# A helical minibinder against a LysR-type helix-turn-helix domain

How can a small helical protein grip a surface that mixes charged side chains, exposed aromatic rings and a loop rich in glycine and serine? Each polar group it buries must give up water and needs something in return. That was the problem posed by this target, an HTH LysR-type domain-containing protein.

Target sequence: MSPRLRAVAHLRLRLSDDLSIGPGKARLLEAIAETGSIAAAGRRLKMSYKRAWSLVEEMNRAFAEPLVTSARGGSSGGGASLTATGRQVAAGYRRVEERAEAAVAEEISALRSLLAPTGTPQEGSRNEK

Starting binder: MSEFEELRKKLLAMDEEELKDWVVDNLWVVFKERREKGAKISMKAMFDQLEKFLKTYSLKELAKNPEELLELIEKAAEEAEKEQ

The two are predicted to dock like this:
Amino acid sequence: MSPRLRAVAHLRLRLSDDLSIGPGKARLLEAIAETGSIAAAGRRLKMSYKRAWSLVEEMNRAFAEPLVTSARGGSSGGGASLTATGRQVAAGYRRVEERAEAAVAEEISALRSLLAPTGTPQEGSRNEK
Amino acid sequence: MSEFEELRKKLLAMDEEELKDWVVDNLWVVFKERREKGAKISMKAMFDQLEKFLKTYSLKELAKNPEELLELIEKAAEEAEKEQ
């Protein structure tokens, strides 16, 4: 499903007074899981590594268990990954997104039915009537 | 020694951007470990040392000697800790 078809966009979950999870944090968690690297995840998302590290620190501090773990390089080369909690948060965010979209589908359809057709003025092109 | 051969192969297979990402991630881990032990390292000091590192060293040349690369990463964290 393309992002242009999704009606509920930029969903932000306020989980406490001090923590919100929006699409930026969710995308960062997913990119870390895919790349194995906080720096690479930030680069993929056009996010500075300073920003990416700050978001990871914020999330790791806010939850009872860290969301992202990192290992220093050695013979294994190190890397970053999501913890079980990190995977739960990323998946949970996407599930809330999906359920919110489904829950308001009729309301969105009703609103869309009020839109002008493709923005084309009918009166301007149909003066002969 | 042989334990670093797999790392060497991994790093030499990376392009310049991937090597930079790897170095940045490893500096982050070393800084985090030091802060957990009580070191006071500001974000500014950390990024200043990272920029100095990237200006000072050819990452492709350092990838040939991963043990030296890891030691230099530790040294950059020590220098960041001395930041006023």

All structures and effects here came from comparing computed models, and none was measured. Each step edited the best design so far, which we will call the template.

## The charged edge and the start of a target helix

The first step was F4N/E17D. Binder Phe4 had grazed target Ser75, while Glu17 formed a salt bridge with target Arg43. The pair greatly helped predicted binding and became the template. Asn4 made no lasting contact, Asp17 kept the bridge, and several contacts rearranged, with binder Lys10 gaining a hydrogen bond to the backbone of target Gly74. The binder may have seated better, but neither edit could be credited alone.

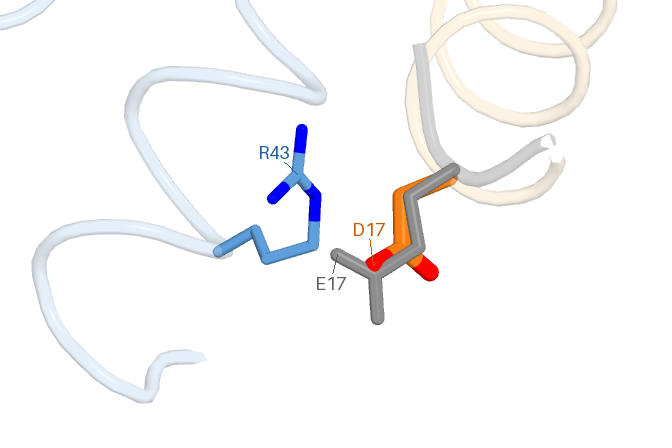
E17D beside target Arg43, with the old side chain in gray, the new one in orange and the target in blue. Dashes in these pictures mark polar contacts in a single prediction; only those that persist from model to model count as bonds in the text.

Next came D25Y. Binder Asp25 had hydrogen-bonded to target Ser37 and the backbone of Ala39. Predicted affinity declined sharply. The tyrosine only brushed target Trp53, and the binder shifted. Backbone NH groups at the start of a helix welcome a carboxylate, and the ring probably could not stand in for one.

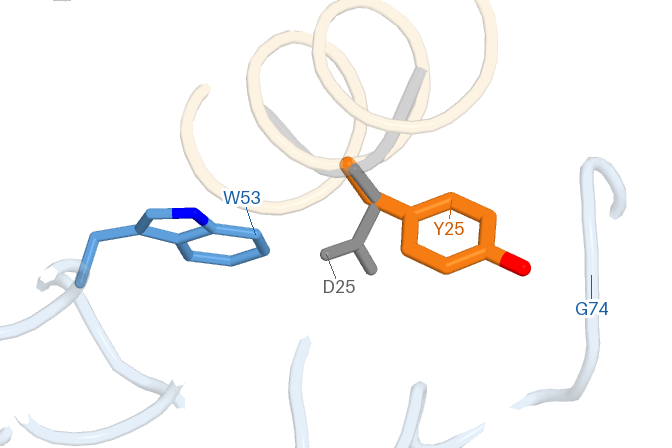
D25Y with target Trp53 and Gly74, the old binder overlaid on the new pose.

D25F replaced the same hydrogen-bonding aspartate. The modelled interface was less stable than the template's. In a shifted pose, phenylalanine lay against target Ile38, Trp53, Thr69, Ser70 and Ala80, but this packing apparently did not repay the lost hydrogen bonds.

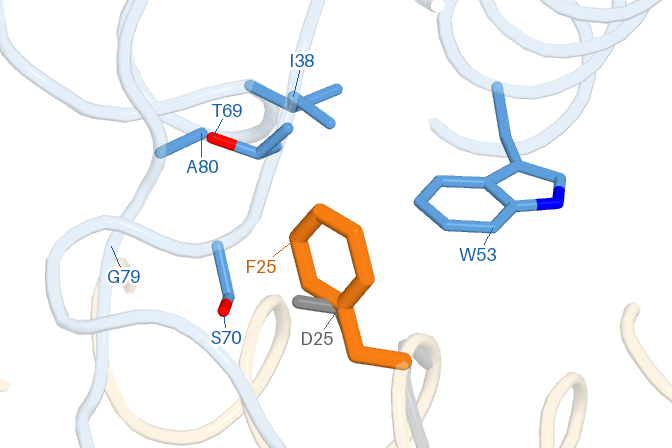
D25F with target Ile38, Trp53, Thr69, Ser70 and Ala80, the old binder overlaid on the new pose.

## Around target Tyr49 and Lys50

L50F changed a binder leucine that rested on target Tyr49. Predicted binding deteriorated badly against the template. Phe50 found no steady partner, and binder Lys20 and Leu54 also left the tyrosine, suggesting that the rigid ring fitted poorly.

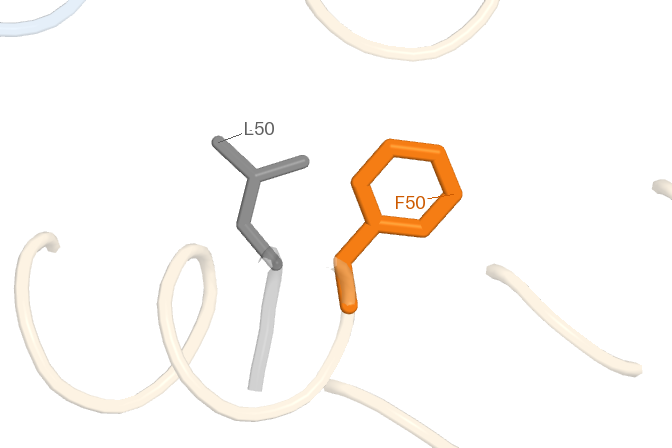
L50F, with the old binder overlaid on the new pose and no target residue near enough to draw.

L54I altered another binder leucine touching target Tyr49. This sequence was predicted to bind more loosely. Isoleucine lost the contact, perhaps because branching nearer the backbone put its bulk in a different place.

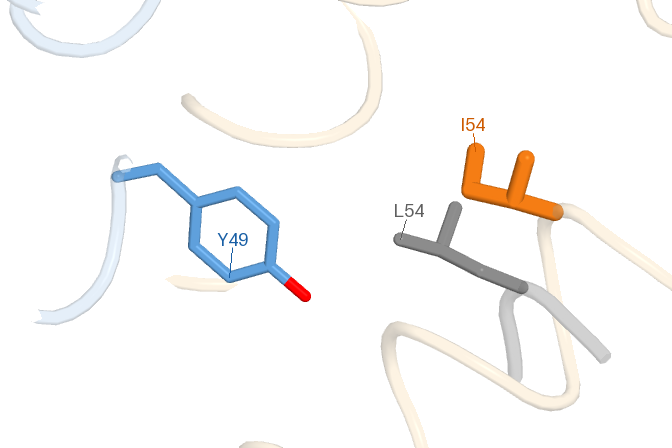
L54I beside target Tyr49.

E51L replaced the binder glutamate that bridged to target Lys50. It made little difference to predicted binding, and the template stayed. Leu51 had no consistent contact, so the bridge seemed dispensable, as salt bridges exposed to water often are.

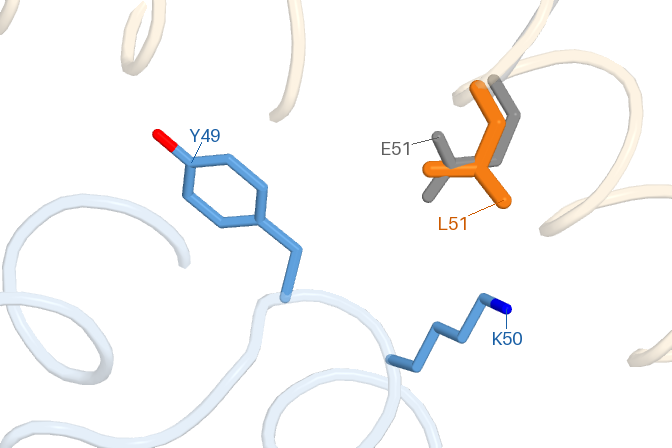
E51L with target Tyr49 and Lys50.

## Target Ser37 and the arginines

D25T returned to the binder aspartate that held target Ser37 and Ala39. Computed affinity fell steeply. Threonine only skimmed target Ser37, Trp53, Ala71 and Gly79. Being small and polar was apparently not enough without the carboxylate's charge and reach.

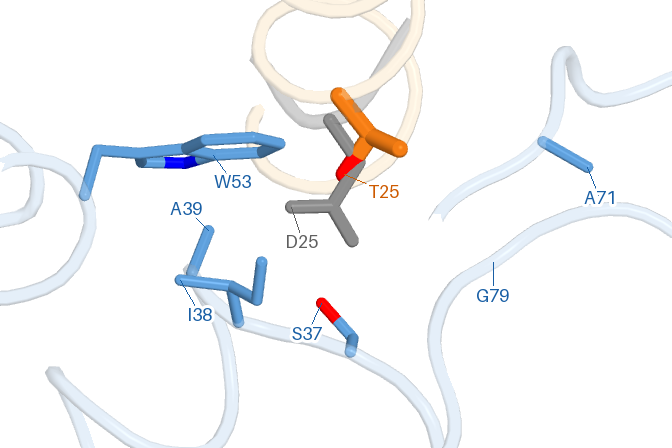
D25T with target Ser37, Ile38, Ala39 and Trp53.

D17T/E74F replaced two binder acids, which had paired with target Arg43 and Arg72 respectively. The modelled interface was far less stable. Both new residues still touched their arginines, but neither could form a salt bridge. Removing two negative charges beside a basic surface was a likely cause, though each edit's share was unknown.

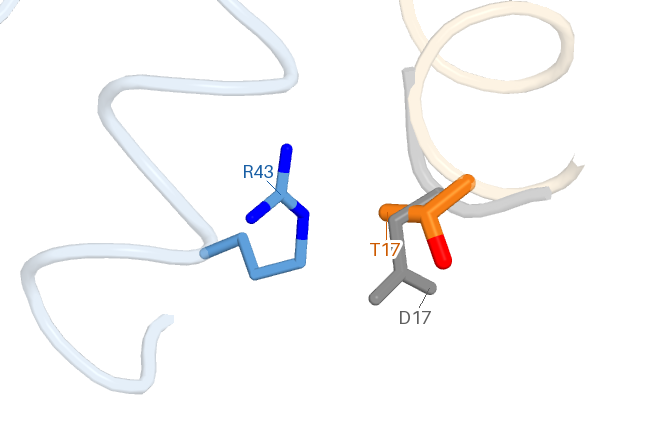
D17T beside target Arg43.

## The target's aromatic face

L54Y revisited binder Leu54, which leaned on target Tyr49. Predicted binding became much weaker than the template's. Tyr54 made no stable contact, and binder Asp17 lost its bridge to target Arg43. Together with the isoleucine result, this suggested that leucine's particular shape mattered.

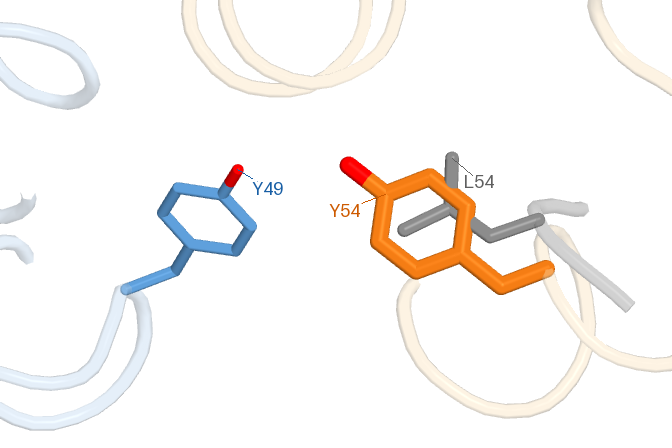
L54Y beside target Tyr49.

F47Q replaced a binder ring lying against target Lys50 and Trp53. In the model, this sequence probably bound more loosely. Gln47 hardly reached the lysine and left the tryptophan, so any cost may have reflected lost nonpolar packing.

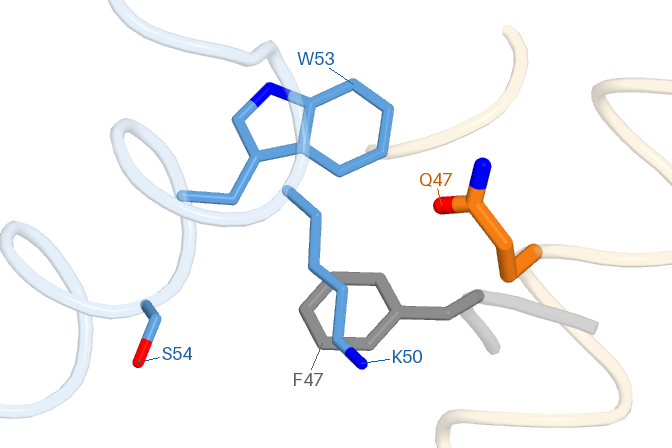
F47Q with target Lys50, Trp53 and Ser54.

E3Q/L50M changed binder Glu3, at the fringe of target Ser75, and Leu50, against target Tyr49. The pair neither clearly helped nor hurt predicted binding and was not kept. Gln3 stayed peripheral, and Met50 preserved the tyrosine contact, plausibly because a flexible nonpolar chain can imitate leucine. Binder Asp17 lost its salt bridge without evident net cost.

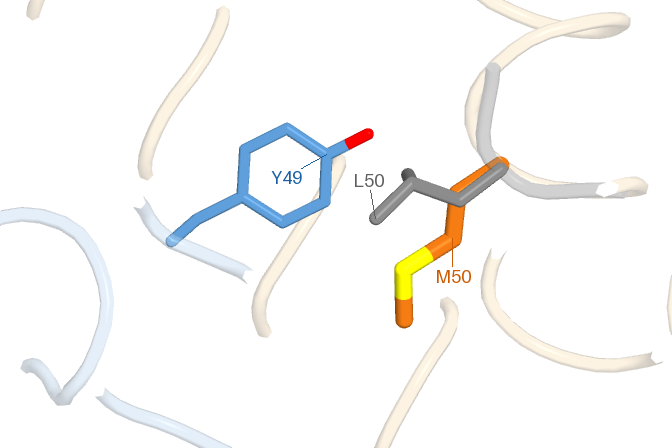
L50M beside target Tyr49.

R35Y/L50N edited that same leucine along with binder Arg35, which had bridged to target Glu57. Expected affinity declined. Tyr35 merely brushed target Arg61. Asn50 still touched target Tyr49, but binder Lys20 and Leu54 no longer did. The missing bridge, a polar amide in a nonpolar patch, or both could have been responsible.

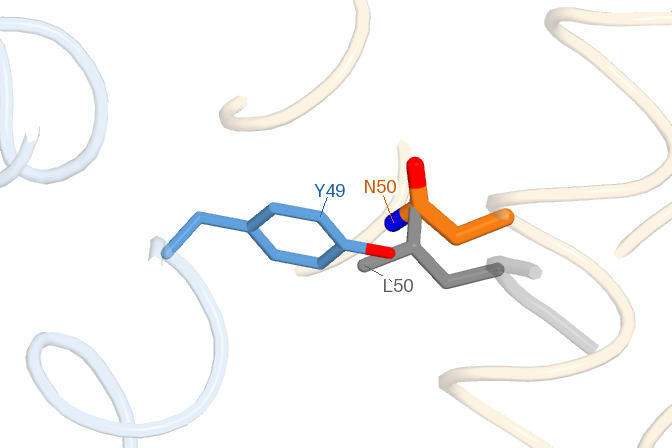
L50N beside target Tyr49.

## The target loop and the binder's second helix

L7H/E51M changed binder Leu7, nestled against target Gly74 and Ser75, and Glu51, the partner of target Lys50. The predicted interface was less stable. His7 moved to target Gly77, Met51 had no regular partner, and binder Lys10 lost its hydrogen bond to the loop. Since E51L had been tolerated, suspicion fell on the histidine, although it was never tested alone.

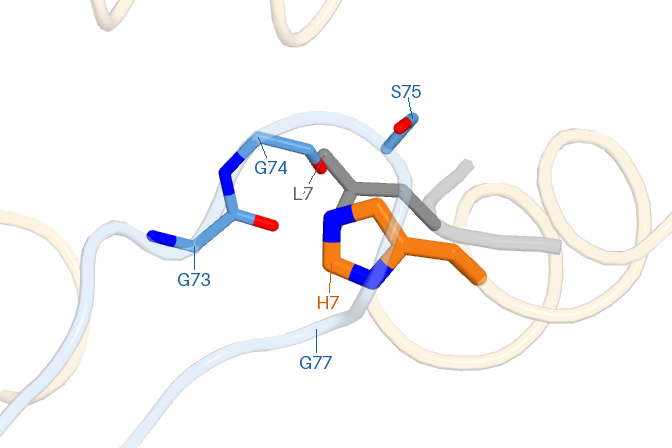
L7H with target Gly73, Gly74, Ser75 and Gly77, the old binder overlaid on the new pose.

V30P replaced a binder valine that only grazed target Arg72. Computed binding deteriorated severely against the template. Pro30 made no persistent contact, and the binder shifted, with Leu7 and Lys10 losing their loop contacts. Proline lacks a backbone NH, so it probably distorted the second helix, which carried much of the interface.

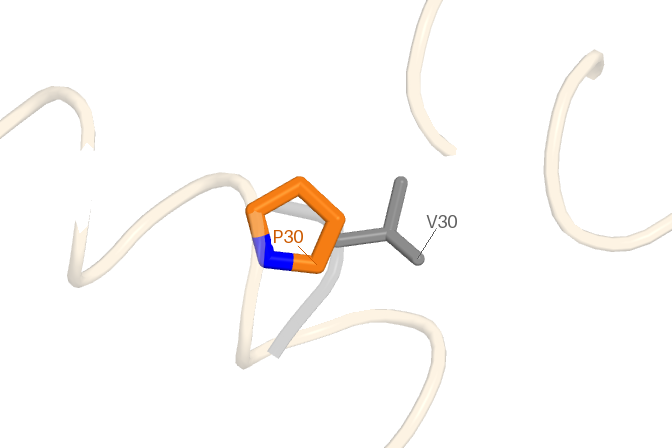
V30P, with the old binder overlaid on the new pose and no target residue near enough to draw.

V29T edited the neighbouring binder valine, which sat against target Ser70, Ala71 and Arg72. This sequence was predicted to bind more tightly and became the template. Threonine kept those contacts and added a hydrogen bond to the serine. The likely advantage was a hydroxyl delivered with almost no change of shape.

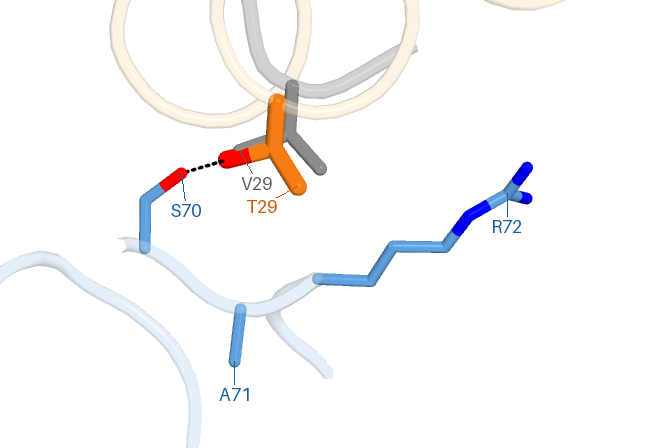
V29T with target Ser70, Ala71 and Arg72.

L7F/V24H changed binder Leu7, on target Gly74 and Ser75, and Val24, among target Ala39, Tyr49 and Trp53. The pair greatly hurt predicted binding. Phe7 scarcely reached the serine, and His24 kept the alanine and tyrosine but lost the tryptophan. Either site may have preferred a compact aliphatic group to a ring.

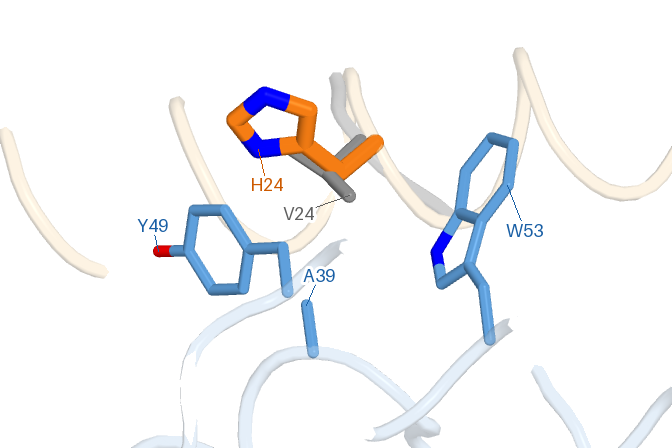
V24H with target Ala39, Tyr49 and Trp53.

W22Y/F31L altered binder Trp22, against target Gly73, and Phe31, against target Trp53. Modelled affinity declined. Both smaller residues kept their partners, so their own contacts did not explain the result. Elsewhere, binder Lys10 lost its hydrogen bond, and Asp17 and Lys32 their salt bridges.

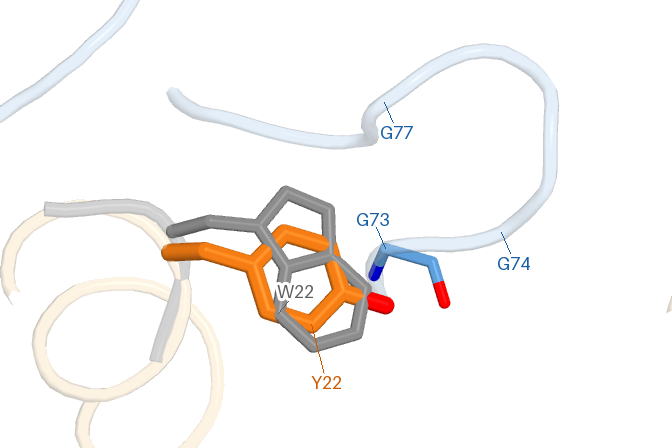
W22Y with target Gly73, Gly74 and Gly77.

E6D/D25E swapped the lengths of two binder acids. Glu6 had hydrogen-bonded to target Ser75, and Asp25 to target Ser37 and the backbone of Ile38 and Ala39. The predicted interface was far less stable. Asp6 lost its bond, whereas Glu25 kept the aspartate's, but binder Leu27, Trp28 and Thr29 each lost some packing. The longer acid may have nudged the helix outward, though the shorter one could also have contributed.

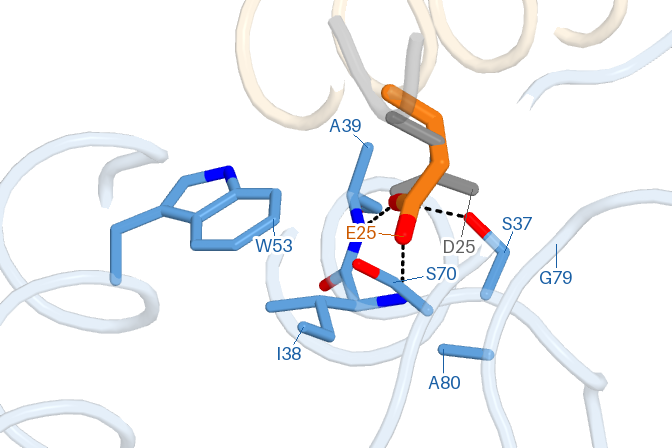
D25E with target Ser37, Ile38, Ala39, Trp53 and Ser70.

## The whole interface

The best design carried F4N/E17D/V29T. Its interface was confidently modelled, and it was predicted to bind far better than the start.

Final binder: MSENEELRKKLLAMDEDELKDWVVDNLWTVFKERREKGAKISMKAMFDQLEKFLKTYSLKELAKNPEELLELIEKAAEEAEKEQ

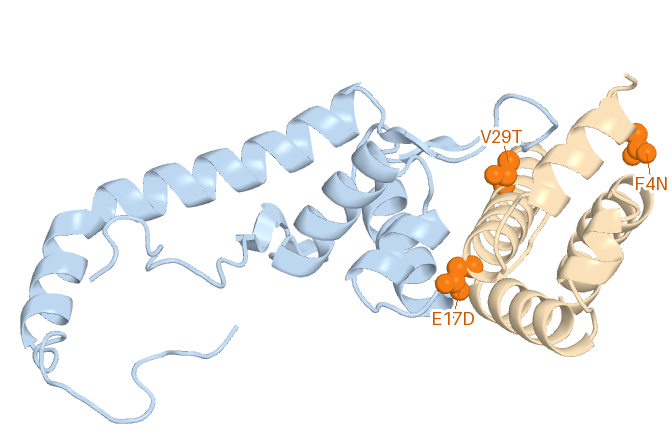
The final complex, with the target in pale blue, the binder in pale orange and the changed side chains as orange spheres.

Above all, the predictions favored aspartate at binder position 25, facing target Ser37 and the adjoining helix backbone. They also favored threonine at 29, which combined packing with a hydrogen bond to target Ser70, and Asn4 and Asp17 as a pair. Keeping acids at 17 and 74, opposite the target's arginines, was supported jointly, whereas the charge at 51 appeared optional.

Against target Tyr49 and Trp53, the models preferred leucine at binder position 54, leucine or perhaps methionine at 50, and probably phenylalanine at 47. Support for binder Leu7, Trp22, Val24, Phe31 and Arg35 came only from paired edits. The predictions argued against aromatic rings at binder positions 25, 50 and 54, a neutral substitute for Asp25, and proline within the second helix.